Engineer: How does a binder grip a site where prolines and glycines, which offer little beyond backbone and small nonpolar surfaces, lie among charged side chains? That is the problem posed by large ribosomal subunit protein uL1 from the TACK group.

The target sequence, possibly one domain of the protein: MPPPRLKEREVKEAIKKALDSPSRNFLESVDIIIVFKGLDLKRDLSARISDVLELPAPRKSKKPKICVIGTGGVLVKAREAKADTILSKEDLDKIKDDKRALKKLAQQHDFFLVSTDILPTVGRILGPILGPRGKTPIPVRFPQDDVAAIMEKMRRSIRLRMRDQPVLQVSIGTRDMSTEDLYKNFQAVMDYLSKKYHNLDQIIKDIYFKTTMGPPVKVAI

The starting design, a helical minibinder of 93 residues: SEVQRKIQEYLDSIPYDFFKLFFFAGDRKELRRQYKRLAKTSEKKFREFLREVRPDISDEEIERIMREEFEKARKEIREMFRAMEKEFYGDDS

Computed backbone of the complex, before any changes:
């Protein structure tokens, strides 16, 4: 796998330049925008992205919300680890025909952990709502998987989503983070991409950094 | 061994890629087409991974691992896929 031809200095300069935009009365996010070429996202659905990436320098503000849907021991562990919402299969069945309730559940949570024994049922009920939102459920095998460890990983993670357009836009932190920490998070995104795409260097068209209200800054290659 | 651990970790990661197809495909026909495509790609990529982690691996040893270890993963994926397909689309007559 050929390495990306991005130099640390050029990436850090782009980050610094993006942070030069005027600050606002609210804490802005810092985003990467990666534009791809040569991907056929309609014909090759495996080239699409719906994944979770643990950040080496997680943001301190607005932690992800986690919904756990499961049976038996998974529910117990989720309660001990203080999941934001915990649903049994029976709890989900009670609202399965209430699209407004399901959409609210989807809107209010960033991650959905689902016991593998009920995964097909949960996928059928929530899949039509979670899929378009890029919130694919994360399977949990009990007792093989450590529920608390997975939840802590999710609290340090972001969603990566690329479906129809060959553009990945990802929030890697907030304006109050150091250039060094933002660079570490950028490297984690690039490492994820290099593992997913064998020919990554050949399919990247452009990389930008921006704050919420600031202009995009292109990375010099 | 460390090599065997890497192999098992790779095998454990494959089912999630198939699971995600249910959230990308629009209907049963598309789902089945993408399943077949991904299954073929997964096999090819796993063979490439074996050569990467064991550069001196023989073709005979690769085929043994495919028969004995990859086939277990393939069976698990088929079972998950059938259960999910039934839940998403109902029984296929």
């Amino acid at each position: 796998m050929p390495p990306p031809r991005l130099k640390e200095r050029e990436v850090k300069e782009a980050i610094k330049k993006a942070l030069d935009s005027p600050s606002r009365n609210f804490l802005e996010s810092v985003d990467i925008i990666i534009v791809f070429k040569g991907l056929d996202l309609k014909r090759d659905l495996s080239a699409r992205i719906s994944d979770v990436l643990e950040l080496p320098a997680p943001r301190k503000s607005k932690k992800p919300k986690i919904c756990v849907i499961g049976t038996g021991g998974v529910l117990v562990k989720a309660r001990e680890a203080k999941a934001d919402t915990i649903l049994s299969k029976e709890d989900l069945d009670k609202i399965k025909d209430d699209k407004r309730a399901l959409k609210k559940l989807a809107q209010q949570h960033d991650f959905f952990l689902v016991s593998t024994d009920i995964l097909p049922t949960v996928g059928r009920i929530l899949g039509p709502i979670l899929g378009p939102r890029g919130k694919t459920p994360i399977p949990v095998r009990f007792p093989q998987d450590d529920v608390a460890a997975i939840m802590e990983k999710m609290r340090r993670s972001i969603r990566l989503r690329m479906r129809d357009q060959p553009v990945l836009q990802v929030s890697i932190g907030t304006r109050d983070m150091s250039t060094e920490d933002l660079y570490k998070n950028f490297q984690a995104v690039m490492d994820y991409l290099s593992k997913k795409y064998h020919n990554l260097d050949q399919i990247i068209k452009d990389i930008y950094f921006k704050t919420t209200m600031g202009p995009p800054v292109k990375v010099a290659i | 061994s460390e090599v065997q651990r890497k192999i098992q970790e790779y095998l454990d990661s494959i089912p999630y890629d198939f699971f995600k197809l249910f959230f990308f495909a629009g209907d049963r026909k598309e789902l089945r087409r993408q399943y077949k495509r991904l299954a073929k790609t997964s096999e090819k990529k796993f063979r490439e991974f074996l050569r990467e982690v064991r550069p001196d691996i023989s073709d005979e040893e690769i085929e043994r691992i495919m028969r004995e270890e990859f086939e277990k993963a393939r069976k698990e994926i088929r079972e998950m896929f059938r259960a999910m397909e039934k839940e998403f689309y109902g029984d296929d007559s």

Analyst: Every structure and outcome here is predicted by computation, and none is measured. At the start, the binder's first helix lays Tyr16, Phe19 and Phe23 along target Thr136, Pro137 and Pro139, with binder Lys20 and Phe24 beside target Ser50. The second helix reaches target Asp44 and Leu45, and the third meets target Pro120 and Arg124.

Engineer: What does the first step, K20R+M84R+F88W, do?

Analyst: It ranks far below the start. Originally, binder Lys20 forms a salt bridge with target Asp51, while binder Met84 rests on target Pro120 and binder Phe88 on target Gly123 and Arg124. The variant cannot be placed reliably, so crowding by the larger side chains is only a possibility.

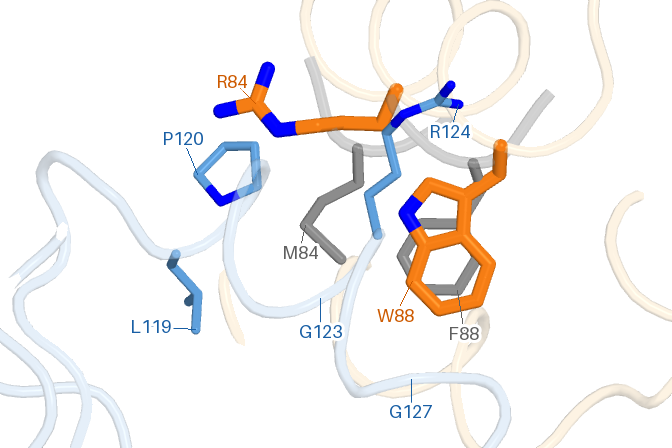
F88W and M84R near target Pro120, Gly123 and Arg124, with old side chains gray, new ones orange and target residues blue. Here and below, any dashes link polar atoms that lie close in one sampled model; the text goes by what most predictions agree on, which may be fewer bonds.

Engineer: And K20S+F24Y?

Analyst: That also scores far lower, with no dependable binding mode. Serine is probably too short to reach target Asp51, and tyrosine adds a hydroxyl where binder Phe24 lies against target Leu45, Arg48 and Ser50. Either could be responsible.

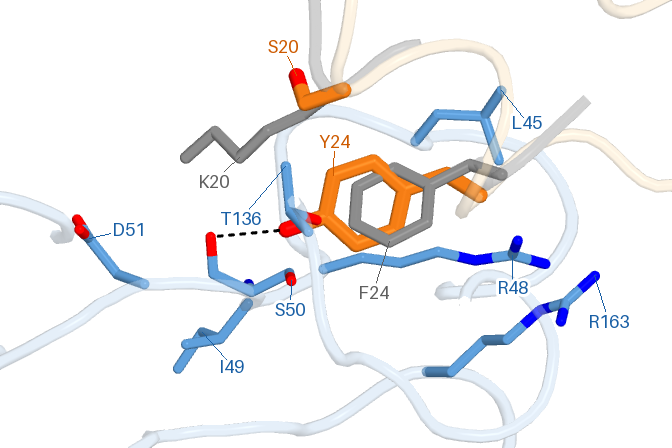
F24Y and K20S beside target Leu45, Arg48, Ser50 and Asp51.

Engineer: How does P15F+F24W fare?

Analyst: It ranks higher and becomes the running best. Binder Pro15 has no lasting contact, whereas Phe15 reaches target Pro139. Binder Trp24 spreads across target Arg48, Ile49, Ser50 and Arg163. Aromatic faces suit proline rings and arginine side chains, so both mutations may contribute. Elsewhere, binder Asp12 gains a salt bridge to target Arg141 and binder Tyr16 a hydrogen bond to the backbone of target Thr136, while binder Gln34 loses its bonds to the target backbone.

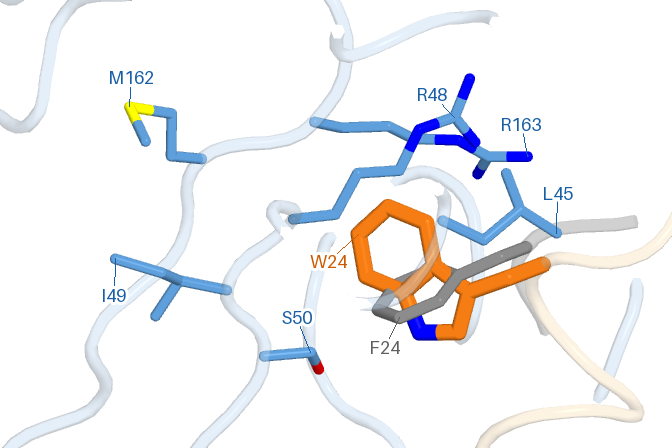
F24W among target Arg48, Ile49, Ser50 and Arg163.

Engineer: From there, what about F15L+Y16W+K20R?

Analyst: The design falls far below the running best. These mutations remove the binder's ring at position 15, the hydroxyl at 16 and the lysine paired with target Asp51. Arginine keeps the charge in a different shape, but the placement is too uncertain to show what it does.

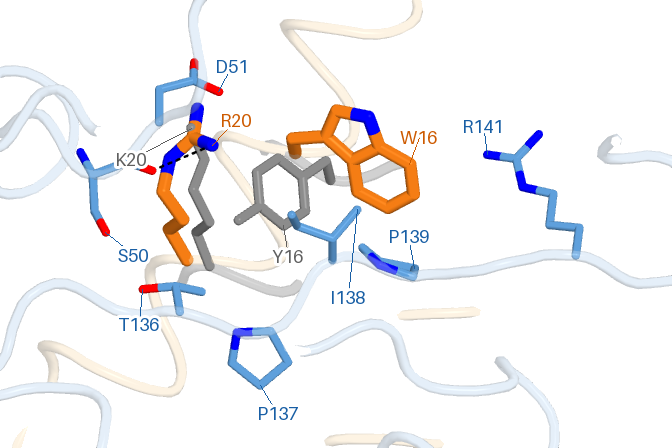
Y16W and K20R near target Asp51, Thr136 and Pro139.

Engineer: What comes of A25F+E30M+R37Y, in a loop and the second helix?

Analyst: A far lower ranking. Binder Ala25 and Glu30 only graze target Leu45, but binder Arg37 pairs with target Asp44 and hydrogen bonds to target Ser46. Tyrosine cannot supply that charge, which may matter, though no trustworthy new contacts emerge.

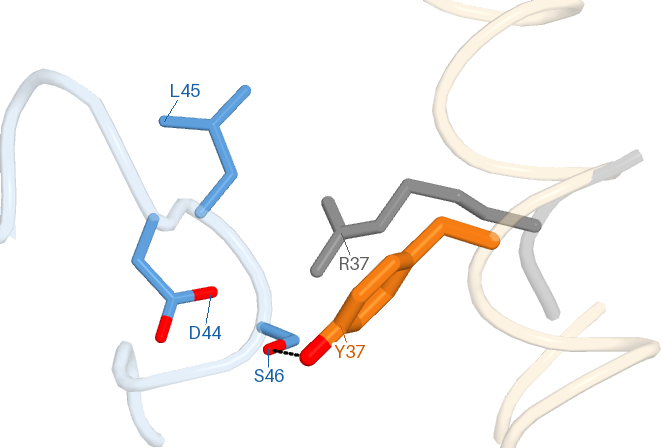
R37Y beside target Asp44, Leu45 and Ser46.

Engineer: And K20M+E30W?

Analyst: This scores far below the running best, and its position on the target is unresolved. Methionine resembles the stem of binder Lys20 but lacks the amine suited to target Asp51 and the backbone of target Ser50. The tryptophan adds bulk at the rim, with unknown effect.

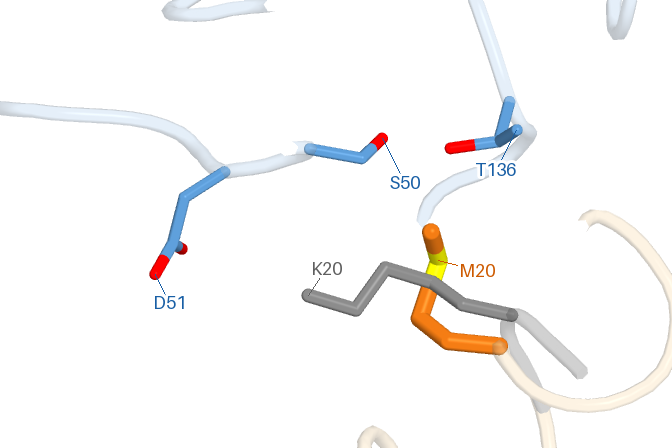
K20M near target Ser50, Asp51 and Thr136.

Engineer: Where does F23Y+Q34N+E76G land?

Analyst: Far lower, again without a reliable complex. Binder Phe23 lies on target Gly127, Gly131, Thr136 and Pro137, where a hydroxyl may be hard to accommodate. But the step also shortens binder Gln34 beside target Leu45 and removes the salt bridge from binder Glu76 to target Arg141, leaving a glycine that could loosen the third helix.

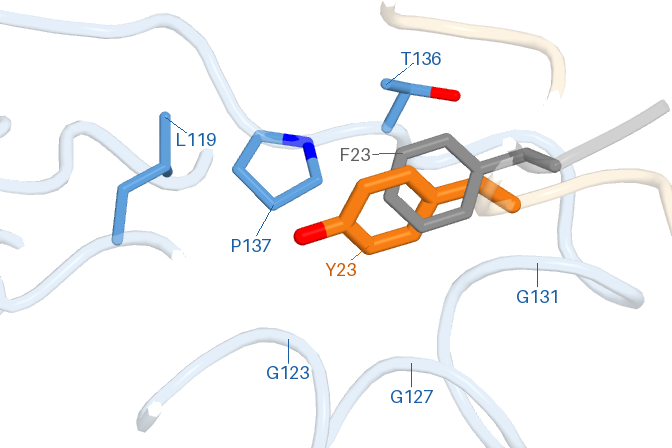
F23Y against target Gly127, Gly131, Thr136 and Pro137.

Engineer: What happens with K20T+A83W?

Analyst: It ranks far beneath the running best. Threonine is short, neutral and a poor helix former, so it is unlikely to replace binder Lys20 at target Asp51. Binder Ala83 just brushes target Pro120, and the prediction is too unsure to tell whether tryptophan fits there.

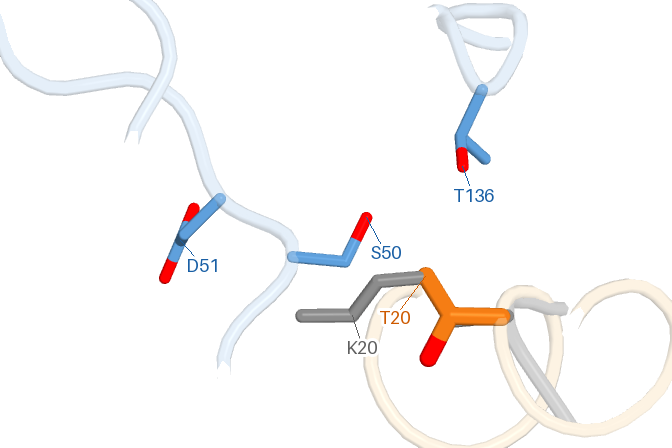
K20T beside target Ser50, Asp51 and Thr136.

Engineer: How about W24H+R37L?

Analyst: That scores lower. The broad packing of binder Trp24 shrinks to glancing contact between histidine and target Ser50 and Arg163. Binder Leu37 keeps neither of the arginine's links to target Asp44 and Ser46. Both losses plausibly count.

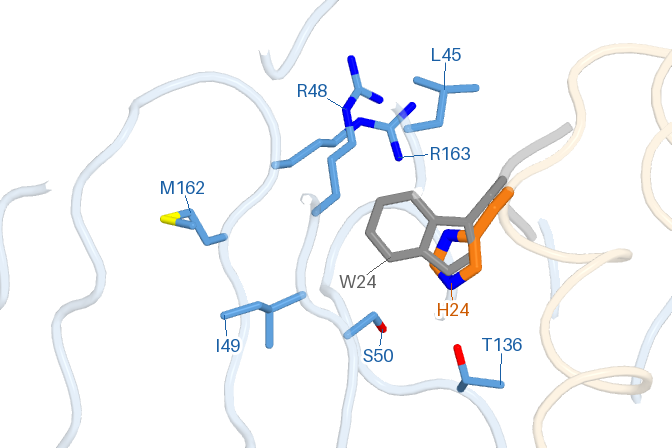
W24H among target Arg48, Ile49, Ser50 and Arg163.

Engineer: And F15Y+F23W, keeping both positions aromatic?

Analyst: The pair ranks far lower. Binder Tyr15 still meets target Pro139 and adds target Arg141, while binder Trp23 trades target Gly131 for Gly123 and keeps its other partners. These contacts do not explain so large a drop, although the bigger ring might sit poorly on the glycines.

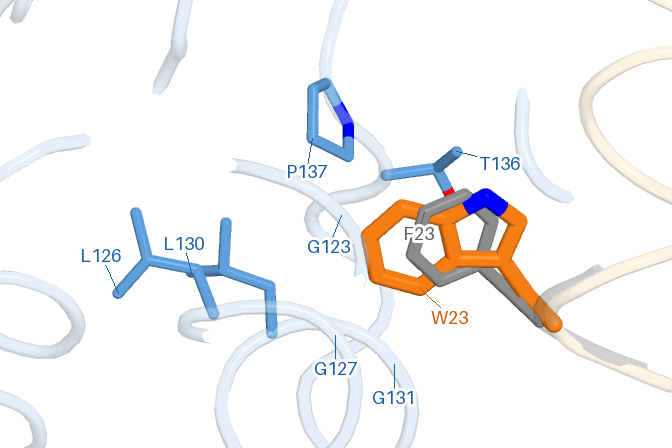
F23W near target Gly123, Gly127, Gly131 and Pro137.

Engineer: What does Y10R+E52H give?

Analyst: It scores above the running best, and both mutations carry forward. Neither binder position, in the first and second helices respectively, holds a steady target contact before or after, so any benefit seems indirect. Binder Tyr16 gains a hydrogen bond to the backbone of target Pro137, binder Phe23 adds target Gly123, and binder Trp24 exchanges target Ile49 for Leu45.

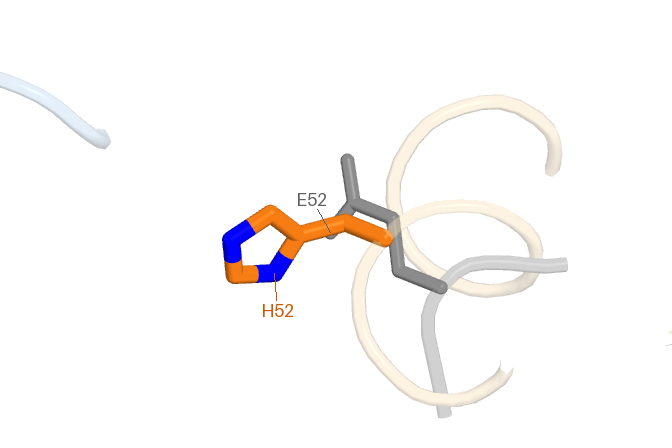
E52H, with no target residue close enough to be drawn.

Engineer: Next, Y16E+E87Q?

Analyst: This step ranks far lower. Binder Tyr16 packs along target Thr136 through Pro139 and bonds to the backbone there, whereas glutamate loses all that and sits near the like charge of target Asp51. Binder Gln87 keeps target Pro120 but gives up target Thr121 and the salt bridge to target Arg124. Lost packing and poorer charge pairing probably combine.

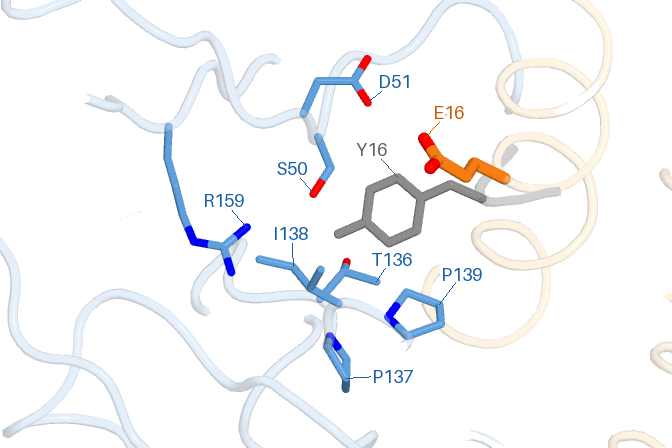
Y16E near target Asp51, Thr136, Pro137, Ile138 and Pro139.

Engineer: What about S13F+F19L+F88M?

Analyst: It ranks higher and takes over as the running best. Binder Phe13 leans on target Asp51, where serine has no steady contact. Binder Leu19 keeps target Leu119, Thr136 and Pro139 while releasing Pro137, and binder Met88 covers target Gly123 and Arg124 as phenylalanine does. Rings thus appear dispensable at 19 and 88, though no single mutation can be credited.

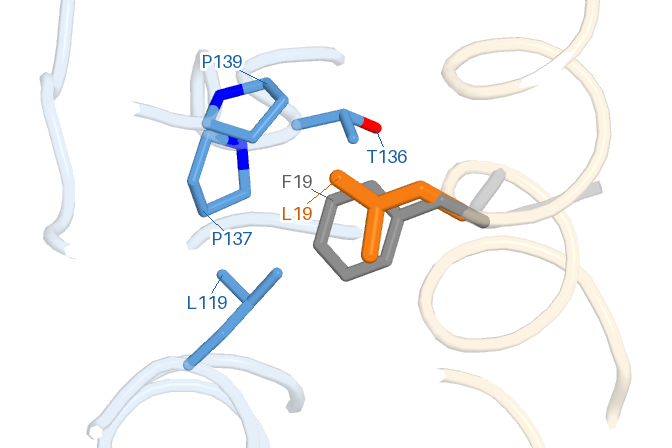
F19L beside target Leu119, Thr136, Pro137 and Pro139.

Engineer: And I14V+K20A?

Analyst: It scores below the running best. Binder position 14 stays off the target with either side chain. Binder Ala20 hardly reaches target Ser50 and Thr136, losing both the backbone hydrogen bond and the salt bridge to target Asp51. That makes the missing lysine the likelier cause.

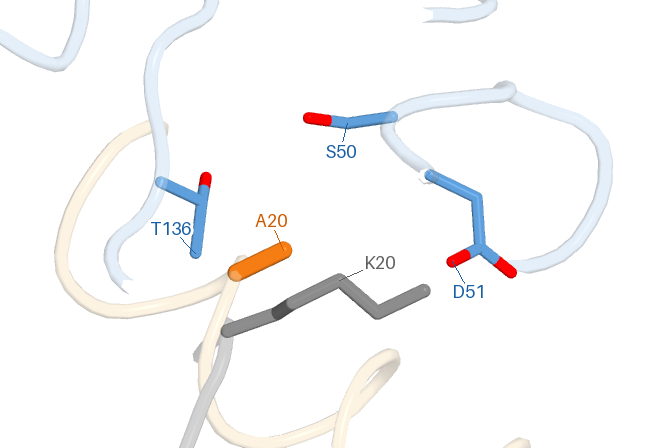
K20A near target Ser50, Asp51 and Thr136.

Engineer: How does Y16K+L31A+Q34D compare?

Analyst: It ranks lower. Binder Lys16 pairs with target Asp51 but abandons the tyrosine's hold on target Thr136, Ile138 and Pro139. Binder Asp34 settles against target Leu45, and position 31 stays out of contact. The whole binder shifts, picking up target Lys195 and losing the bridge from its Asp12 to target Arg141. The new charge pairs apparently do not make up for the losses.

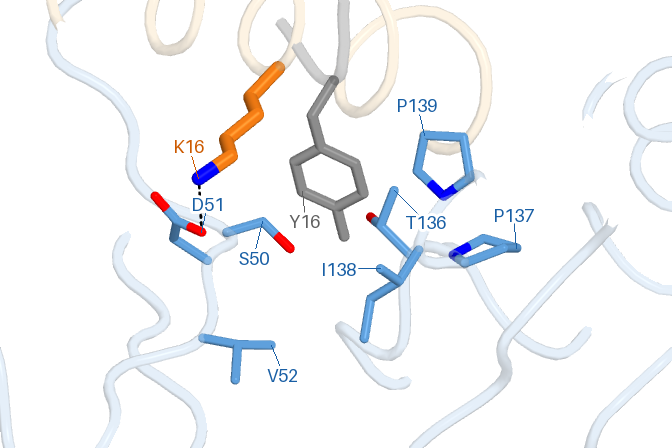
Y16K among target Asp51, Thr136, Ile138 and Pro139.

Engineer: What about K20A+Q34D?

Analyst: That scores lower too. Binder Ala20 again loses the polar links to target Ser50 and Asp51, and binder Asp34 again meets target Leu45. Binder Tyr16 gains contact with target Ser50 and Asp51, but the bridge from binder Asp12 to target Arg141 disappears. Alanine ranking lower with different partners strengthens the case for lysine.

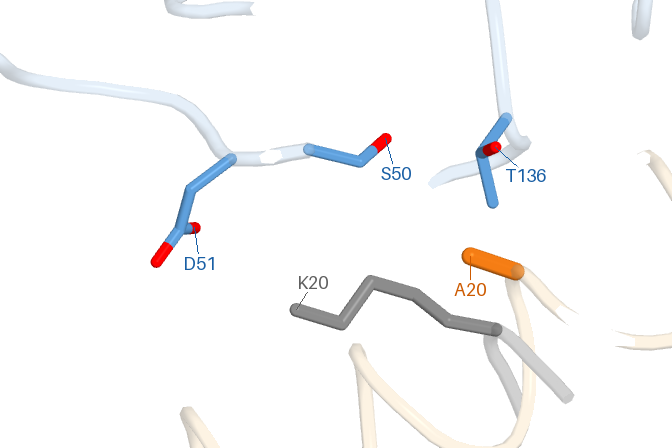
K20A alongside target Ser50, Asp51 and Thr136.

Engineer: Which design comes out best overall?

Analyst: The one carrying Y10R+S13F+P15F+F19L+F24W+E52H+F88M. It ranks far above the start, and its interface is predicted with confidence.

Its sequence: SEVQRKIQERLDFIFYDFLKLFFWAGDRKELRRQYKRLAKTSEKKFREFLRHVRPDISDEEIERIMREEFEKARKEIREMFRAMEKEMYGDDS

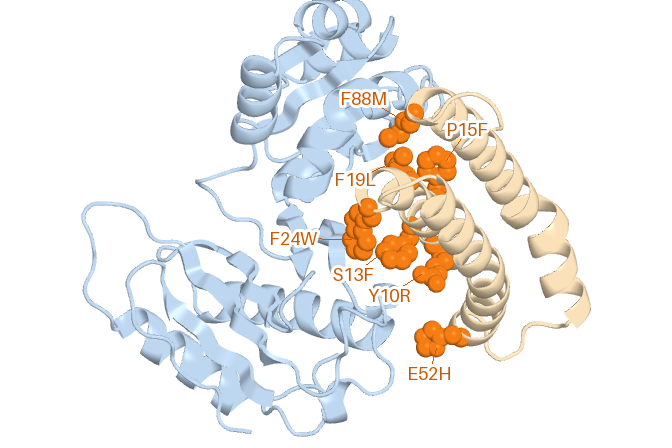
The whole final complex, with the target pale blue, the binder pale orange and side chains that differ from the start as orange spheres.

Engineer: So what does this target want from a binder?

Analyst: The predictions favor a first helix with a broad nonpolar face and well placed polar groups. Binder Phe15, Tyr16 and Leu19 cover the stretch from target Thr136 to Pro139, with the tyrosine also bonding to backbone. Binder Phe23 lies over target Gly123, Gly127 and Gly131, and binder Trp24 supplies a wide ring for target Arg48 through Ser50. Binder Lys20 provides the amine for target Asp51 and the Ser50 backbone, with binder Phe13 packed against the same aspartate.

Around that core, the favored design matches target arginines with acids: binder Asp12 and Glu76 for target Arg141, and binder Glu87 for target Arg124. Binder Met84 and Met88 add flexible packing along the target helix from Leu119 to Arg124.

The predictions argue against replacing binder Lys20, even with arginine, against a charge or tryptophan at 16, against tyrosine or tryptophan at 23, and against shrinking the ring at 24. Every one of those mutations comes with others, so these preferences are inferences, best supported at positions 20 and 16, where the pattern repeats most.